# Shaping a minibinder against MnmD

How can a small helical protein settle onto a surface where greasy and charged side chains lie next to each other? Covering nonpolar groups is favorable, but covering a charge costs water contacts that a partner must replace. This is the problem posed by a site on the tRNA methyltransferase MnmD from an unclassified Reichenbachiella, where leucines and aromatic rings mix with lysines and acids.

Target sequence: MSDIKIIETRDGSSSLLIPEMNETYHSTHGAITESEYVFLKMGLDHFREKFPEQKEISILEIGFGTGLNVWLTALAVENKDLGINFSTIEKFPLKAELVEQLNYKNKKESEGSKKLFAKIHEVEWEEQQEISQTFSLTKFQTDIVEFNPQPESYNLIYFDAFAPSKQPEMWSQDVLRKMHELLKPNGIFVTYCAQGQFKRDLKAVGFATEELDGPPGKKEMTRGTKLTAS

Starting binder, 77 residues: SKEKIREELEEETGEELKYLFMILQRERDNLGFNEDDREEFDYQVAEIEAIEDNEEKVRRIRIFAASVYDFVIDKSQ

Predicted starting complex, target first:
């Protein structure tokens, strides 16, 4: 009897009865904060810090989604002495009606940033397009299994698939092995996922793995590096 | 238009609708909902997630997606 009241007084036990799956990855801390931490800070910035003389960086994204990561990356490198060659994969492109109504609240908006977001969605699929003077984008409408570019084409992978419980096929060893094969030596793989089996599989396909502090609202994230004899 | 969106949603497969459902959940805070709309959104998501029958879940996702599209279209004027 008294134990029940203590639990209710602390509210934590009452909260534990609410389904948690709805809010695991995005609702309380925003998509921008997560993407800026996982993909930009721990991915792109990390690569740039390790290889500061490299002025051209090739990026592959798994999961174009709303175009958020492409947009944030293009904004982050604006007016920098840095060329980005960005490729992204999406099996199910979103309808324009949804994309046009997205409002990413935690970003300082300008006419330039709004035009850039619109352009990312307007450019043709399957064609390399200049988004800005030093930023190119190629959008591929394809299943990852069917995506077979030349091996060792990318410096950095943004692996933005939904969680293994939602999209288990995206986290198979075959897919992870493909990610390893597509990276150049010293290439970086970043994801929000920190599930134990995923980390073991990432090592098994050849990545050196790091367990990093996660973005706000998550305990951990994972970074993989394709090491070679340098 | 709303009518065009509903026709397009009727043509989408269960896989496409489940993917859309995950996107809508991820973008919940970026769709311009007020607090009451967010509570209704969260309630519908929880209800749909509890459905065991795949065909019924897909049917409910299609209805839910249509209502979210109605909202975003109405908000755009």
């Amino acid at each position: 009897m008294s134990d029940i009241k203590i639990i209710e007084t602390r509210d934590g036990s009452s909260s534990l009865l609410i389904p948690e799956m709805n809010e695991t990855y995005h609702s309380t801390h925003g998509a921008i904060t997560e993407s800026e931490y996982v993909f930009l800070k721990m991915g792109l910035d990390h690569f740039r810090e390790k290889f500061p003389e490299q002025k051209e960086i090739s990026i592959l994204e798994i999961g174009f989604g709303t175009g958020l990561n492409v947009w944030l990356t293009a904004l982050a490198v604006e007016n920098k002495d840095l060329g980005i060659n960005f490729s992204t994969i999406e099996k199910f492109p979103l309808k324009a009606e949804l994309v046009e109504q997205l409002n990413y609240k935690n970003k300082k908006e300008s006419e330039g940033s709004k035009k850039l977001f619109a352009k990312i969605h307007e450019v043709e699929w399957e064609e390399q397009q200049e988004i800005s003077q030093t930023f190119s984008l190629t959008k591929f409408q394809t299943d990852i299994v069917e995506f077979n570019p030349q091996p060792e084409s990318y410096n950095l992978i943004y692996f933005d698939a939904f969680a293994p419980s939602k999209q288990p096929e995206m986290w198979s060893q075959d897919v992870l092995r493909k990610m390893h094969e597509l990276l150049k030596p010293n290439g970086i793989f970043v994801t929000y996922c920190a599930q134990g089996q995923f980390k073991r599989d990432l090592k098994a396909v050849g990545f050196a793995t790091e367990e990093l502090d996660g973005p706000p609202g998550k305990k951990e994230m994972t970074r993989g590096t394709k090491l070679t004899a340098s | 238009s709303k009518e065009k969106i509903r026709e397009e949603l009727e043509e989408e497969t269960g896989e496409e609708l489940k993917y859309l459902f995950m996107i809508l959940q991820r973008e919940r805070d970026n769709l311009g909902f007020n607090e009451d709309d967010r509570e209704e959104f969260d309630y519908q998501v929880a209800e749909i997630e509890a459905i065991e029958d795949n065909e019924e879940k897909v049917r409910r996702i299609r209805i839910f997606a249509a209502s979210v599209y109605d909202f975003v279209i109405d908000k755009s004027q």

All structures and changes in binding described here come from computation, and none is a measurement. Each variant is compared with the parent, the best design up to that point. Mutations are always in the binder.

## Y69→F

Binder Y69, in helix 4, rests against target K95, E97 and L98. Does its hydroxyl matter?

Predicted binding is unchanged. The binder shifts, and F69 lies against target L98, Q101 and L102, while other contacts come and go. In this pose the ring alone appears sufficient. The parent keeps Y69.

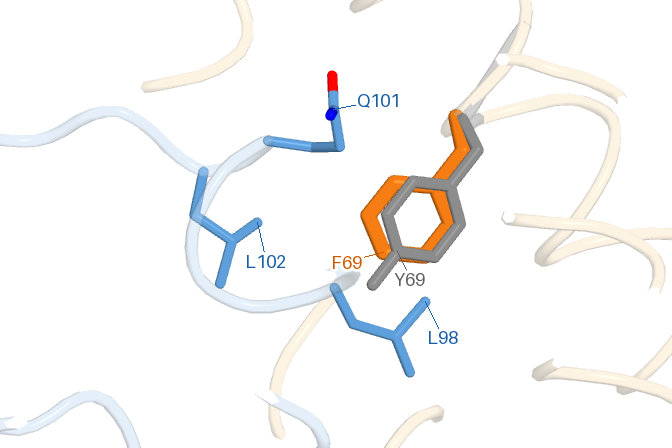
Y69→F beside target L98, Q101 and L102, with the old side chain gray, the new one orange and target residues blue. Only one of the repeated predictions is pictured each time, with dashes for its possible hydrogen bonds; the text follows the consensus of the predictions, so the two can differ.

## E12→M + V72→L

Binder E12, in a loop, forms a salt bridge with target K95, and V72 in helix 4 contacts target Q101. What follows from trading the ion pair for a nonpolar side chain while enlarging the valine?

Predicted binding is improved, and this variant becomes the parent. The binder adopts a different pose, with M12 against target L98 and L72 just grazing Q101 and L102. Covering L98 may be worth more than an exposed salt bridge, but neither mutation is tested alone.

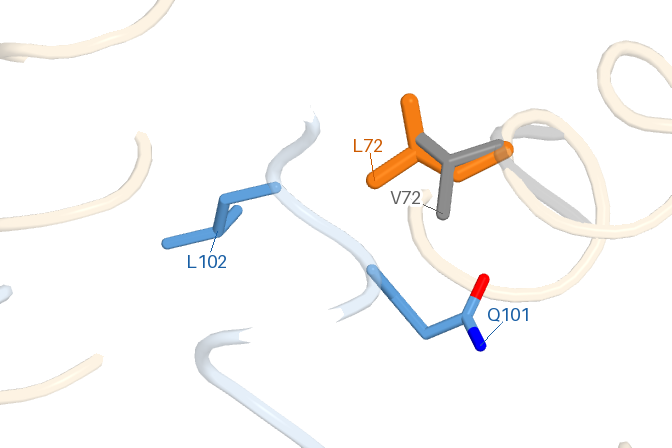
V72→L near target Q101 and L102.

## D37→E

Binder D37, in helix 3, touches target I7. Does a longer acid make a difference?

Computed binding stays about level, so D37 remains. E37 finds no lasting partner, which suggests that the original contact contributes little.

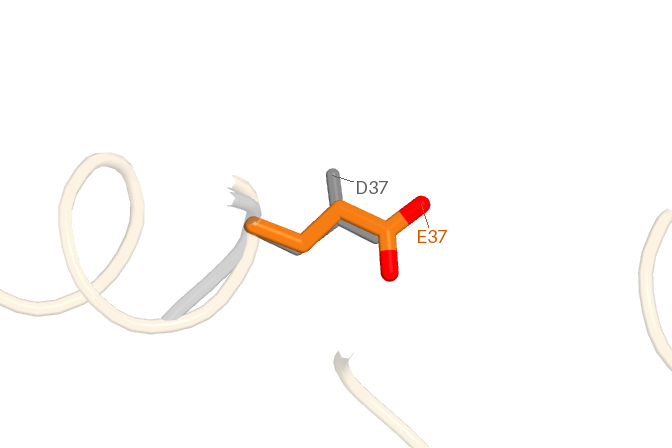
D37→E, with no target residue close enough to draw.

## E40→L + Y69→H

Binder E40, in helix 3, has no regular target contact. Y69 now hydrogen-bonds to the backbone of target L98 and lies against L98, Q101 and L102. How do a leucine and a smaller ring fare?

The modelled interaction gets much weaker, and the pair is discarded. L40 makes no steady contact either, while H69 keeps L98 and Q101 but loses L102 and the hydrogen bond. Since phenylalanine was tolerated in the earlier pose, histidine's smaller size and greater polarity may matter, though E40→L could share responsibility.

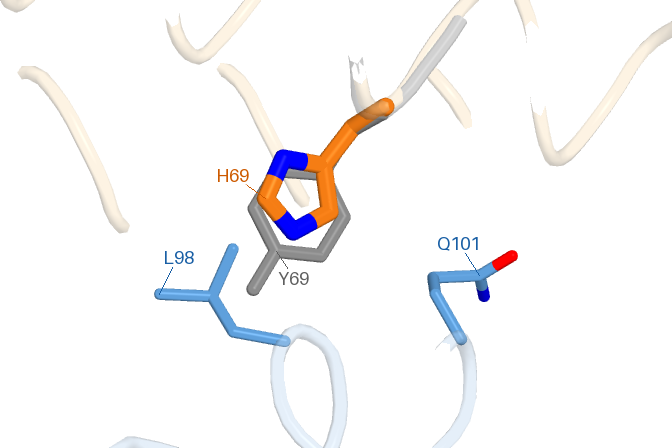
Y69→H beside target L98 and Q101.

## Q25→L

Binder Q25, in helix 2, only brushes target K166. Would leucine behave differently?

There is no clear change in predicted binding. L25 has no consistent target contact, so its nonpolar surface probably goes unused. The parent keeps Q25.

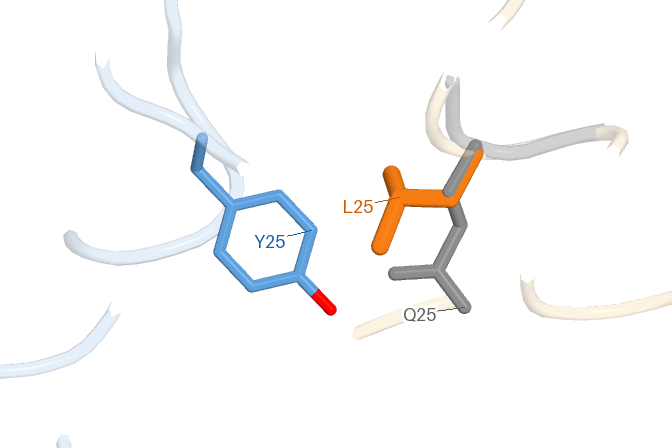
Q25→L near target Y25.

## E8→I

Binder E8, in helix 1, sits against target K95 and E97. What happens when a branched hydrocarbon replaces an acid between these opposite charges?

Computed binding goes up, and I8 is carried forward. It retains both contacts and adds target L98, although binder S1 loses a hydrogen bond to E97. Isoleucine probably helps by covering the leucine and the hydrocarbon stems of its charged neighbors, and perhaps by removing a negative charge near E97.

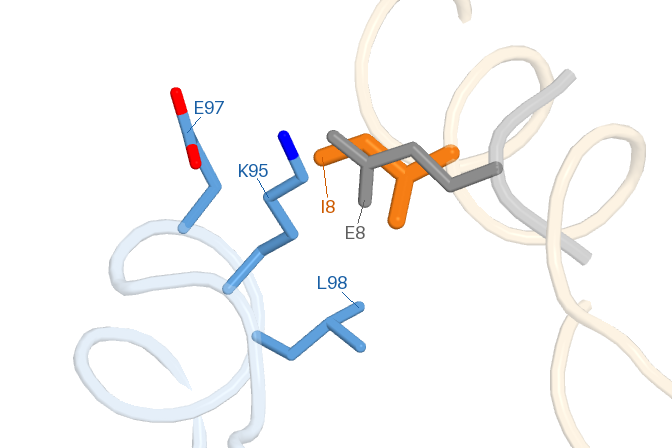
E8→I among target K95, E97 and L98.

## I8→N + R38→V

Binder I8 touches target K95, E97 and L98, while R38 in helix 3 has no stable contact. How does the interface respond to a neutral amide at 8 and a valine at 38?

Predicted binding is reduced, and the parent stands. N8 reaches only K95, and V38 stays off the target. A new salt bridge from binder E11 to K95 does not make up the difference. The likely cause is lost nonpolar packing at position 8, although two residues changed.

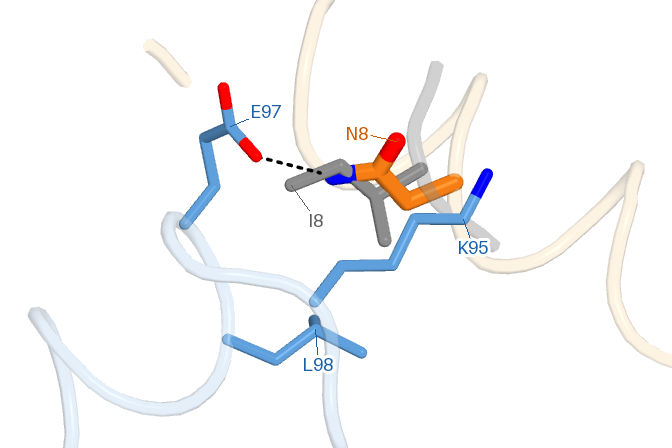
I8→N beside target K95, E97 and L98.

## R38→I

What does replacing binder R38, which lacks a steady target partner, do on its own?

The modelled interaction holds about the same, and R38 is retained. I38 makes no lasting contact either. This tolerance of a valine-like residue points further toward N8 as the previous variant's problem.

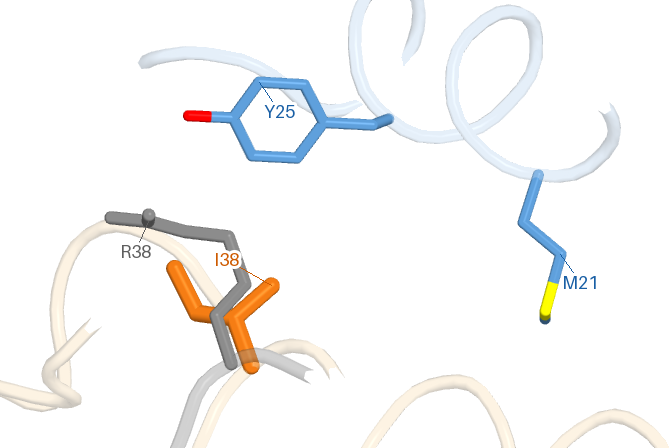
R38→I near target M21 and Y25.

## D29→N + Q44→Y

Binder D29, in helix 2, skims target Y25, and Q44 in helix 3 meets target I6. Does removing a charge and adding a ring alter the balance?

Predicted binding is essentially unchanged, and neither mutation is kept. N29 lightly touches target H26 and H29, while Y44 loses I6. Both positions seem peripheral, unless their effects cancel.

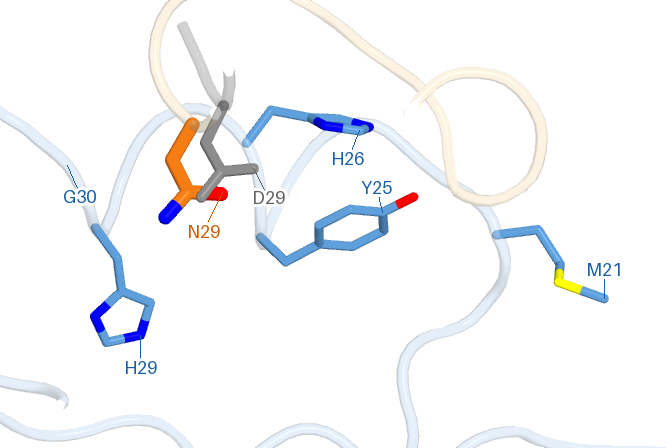
D29→N near target M21, Y25, H26, H29 and G30.

## I23→G + E49→L

Binder I23, in helix 2, nestles against target L94 and F162, and E49 in helix 3 pairs with target K166. What do glycine and leucine do in their places?

Computed binding goes down, so the parent is kept. G23 scarcely reaches F162, and L49 loses the salt bridge. Binder M12 also leaves target L98, and M22 leaves Q167. Lost packing, glycine's tendency to loosen a helix and the missing ion pair could each contribute.

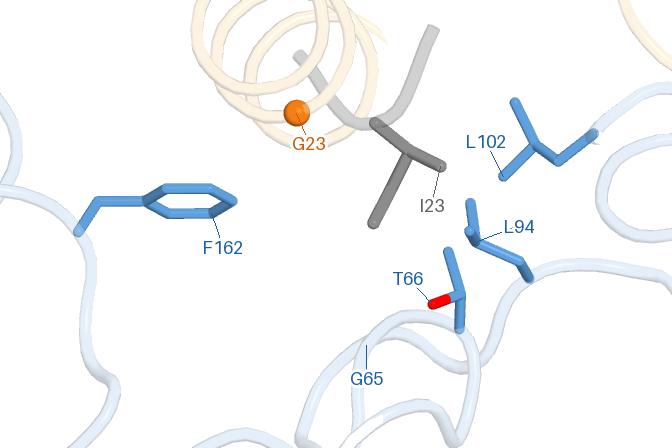
I23→G near target G65, T66, L94, L102 and F162.

## I5→K + L24→W

Binder I5, in helix 1, contacts target E97 and L98, while L24 in helix 2 grazes target L102. How does the site receive a positive charge and a bulky ring?

Predicted binding is sharply reduced, and both mutations are dropped. K5 forms a salt bridge with target E100, and binder K4 gains one with E97, but W24 has no steady contact. Neither position 5 nor M12 now covers L98, and M22 loses Q167. The new ion pairs apparently cannot replace that packing, though tryptophan's bulk may also disturb the binder.

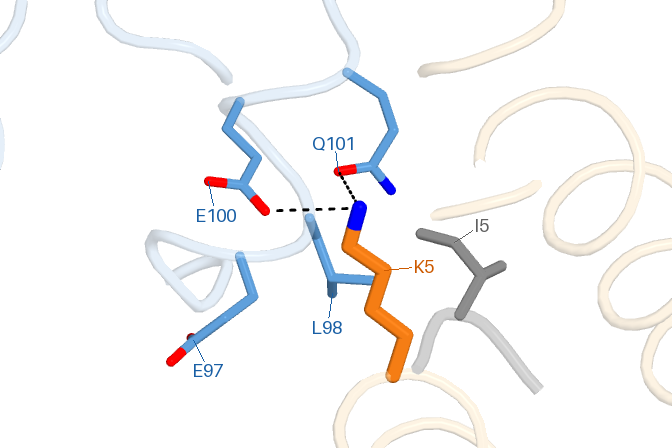
I5→K among target E97, L98, E100 and Q101.

## A66→Q

Binder A66, in helix 4, has no regular contact with the target. Does a longer, polar side chain find one?

Computed binding hardly moves, and A66 stays. Q66 also lacks a partner, probably explaining the indifference.

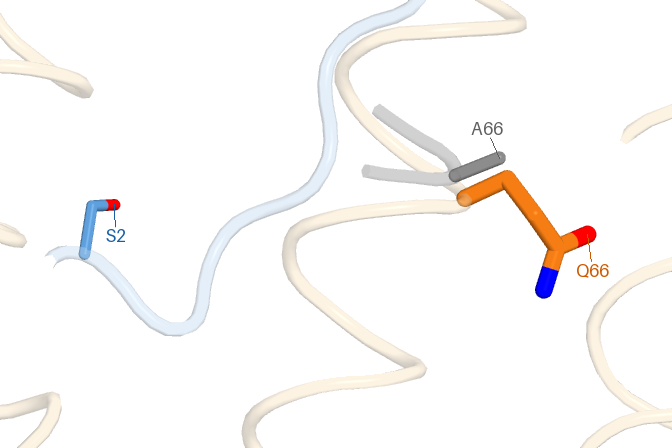
A66→Q near target S2.

## S76→T

Binder S76, near the end of helix 4, holds no target contact. Does an extra methyl group count here?

The modelled interaction is much as before. T76 likewise seems to lie outside the interface, and the parent keeps serine.

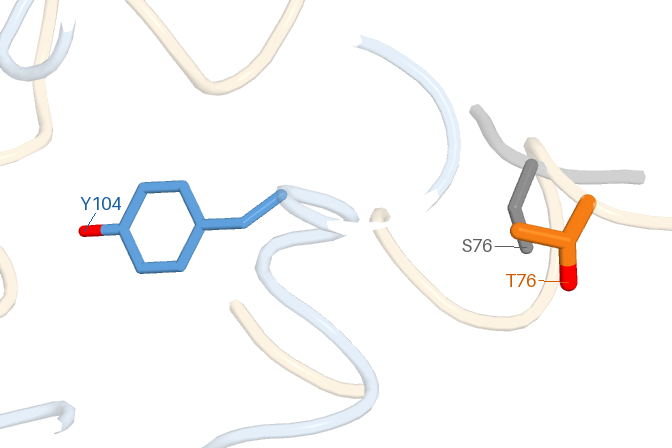
S76→T near target Y104.

## N30→I

Binder N30, in helix 2, lightly touches target H29, G30 and A31. What does isoleucine make of this position?

Predicted binding is unchanged, so N30 remains. I30 rests against target Y104, but the contacts do not explain why this brings no gain.

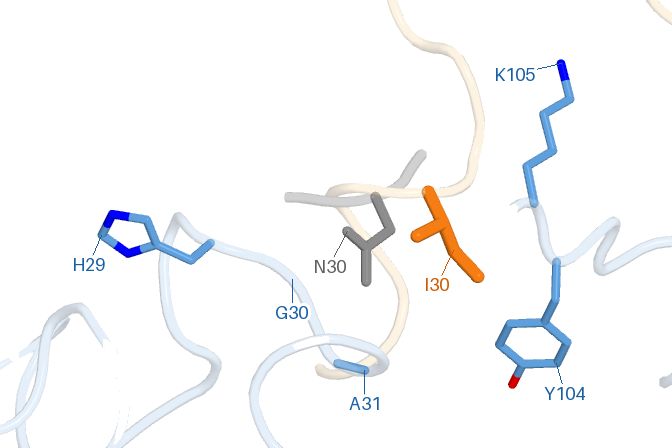
N30→I near target H29, G30, A31, Y104 and K105.

## R26→I + E49→W

Binder R26, in helix 2, forms a salt bridge with target D160 and lies against F162, while E49 pairs with target K166. Can nonpolar side chains stand in for both?

The modelled interaction gets weaker, and the parent is retained. I26 still touches F162 and W49 leans on K166, but both salt bridges disappear, as does binder M22's contact with Q167. Charge pairing probably matters in this region, though the two losses cannot be separated.

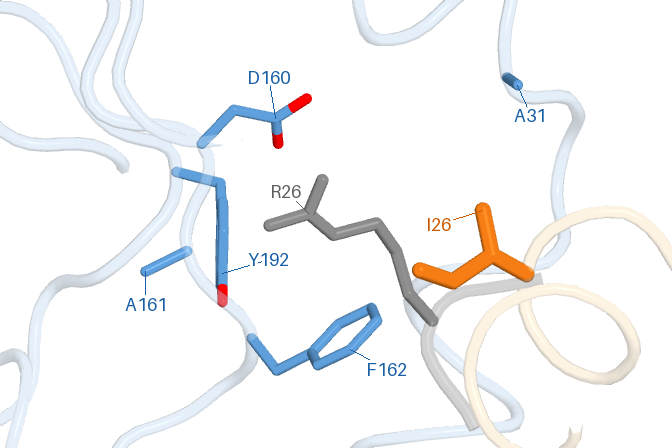
R26→I near target A31, D160, A161, F162 and Y192.

## What this target wants

The best design carries E8→I + E12→M + V72→L. Its predicted binding is greatly improved over the start, and its interface is modelled with confidence.

Final binder: SKEKIREILEEMTGEELKYLFMILQRERDNLGFNEDDREEFDYQVAEIEAIEDNEEKVRRIRIFAASVYDFLIDKSQ

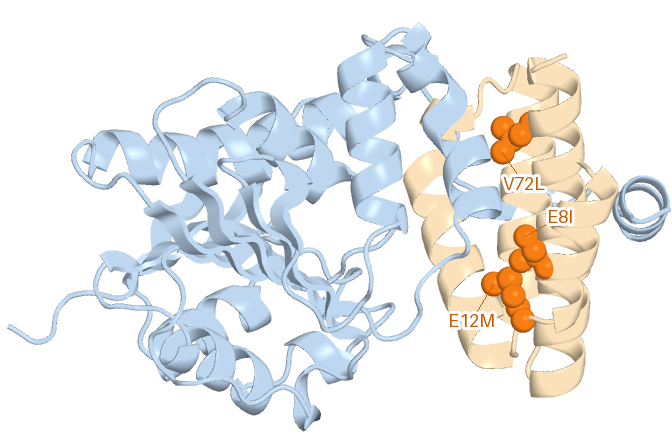
The final complex, with the target pale blue, the binder pale orange and side chains that differ from the start as orange spheres.

The predictions favor nonpolar cover for target L98, supplied by binder I5, I8, M12 and a large aromatic ring at 69. Position 8 offers the clearest evidence, because isoleucine improves predicted binding by itself.

Around target F162, the favored design places Y19, M22 and I23, with Y19 also hydrogen-bonding to target E90, although Y19 and M22 are never varied. It keeps a positive charge at binder 26 for target D160 and a negative one at 49 for target K166, a preference inferred from paired mutations.

The predictions argue against short or polar replacements in the two nonpolar patches and against giving up those two salt bridges. They show no reward for adding hydrophobic side chains at peripheral binder positions such as 25, 30 and 38.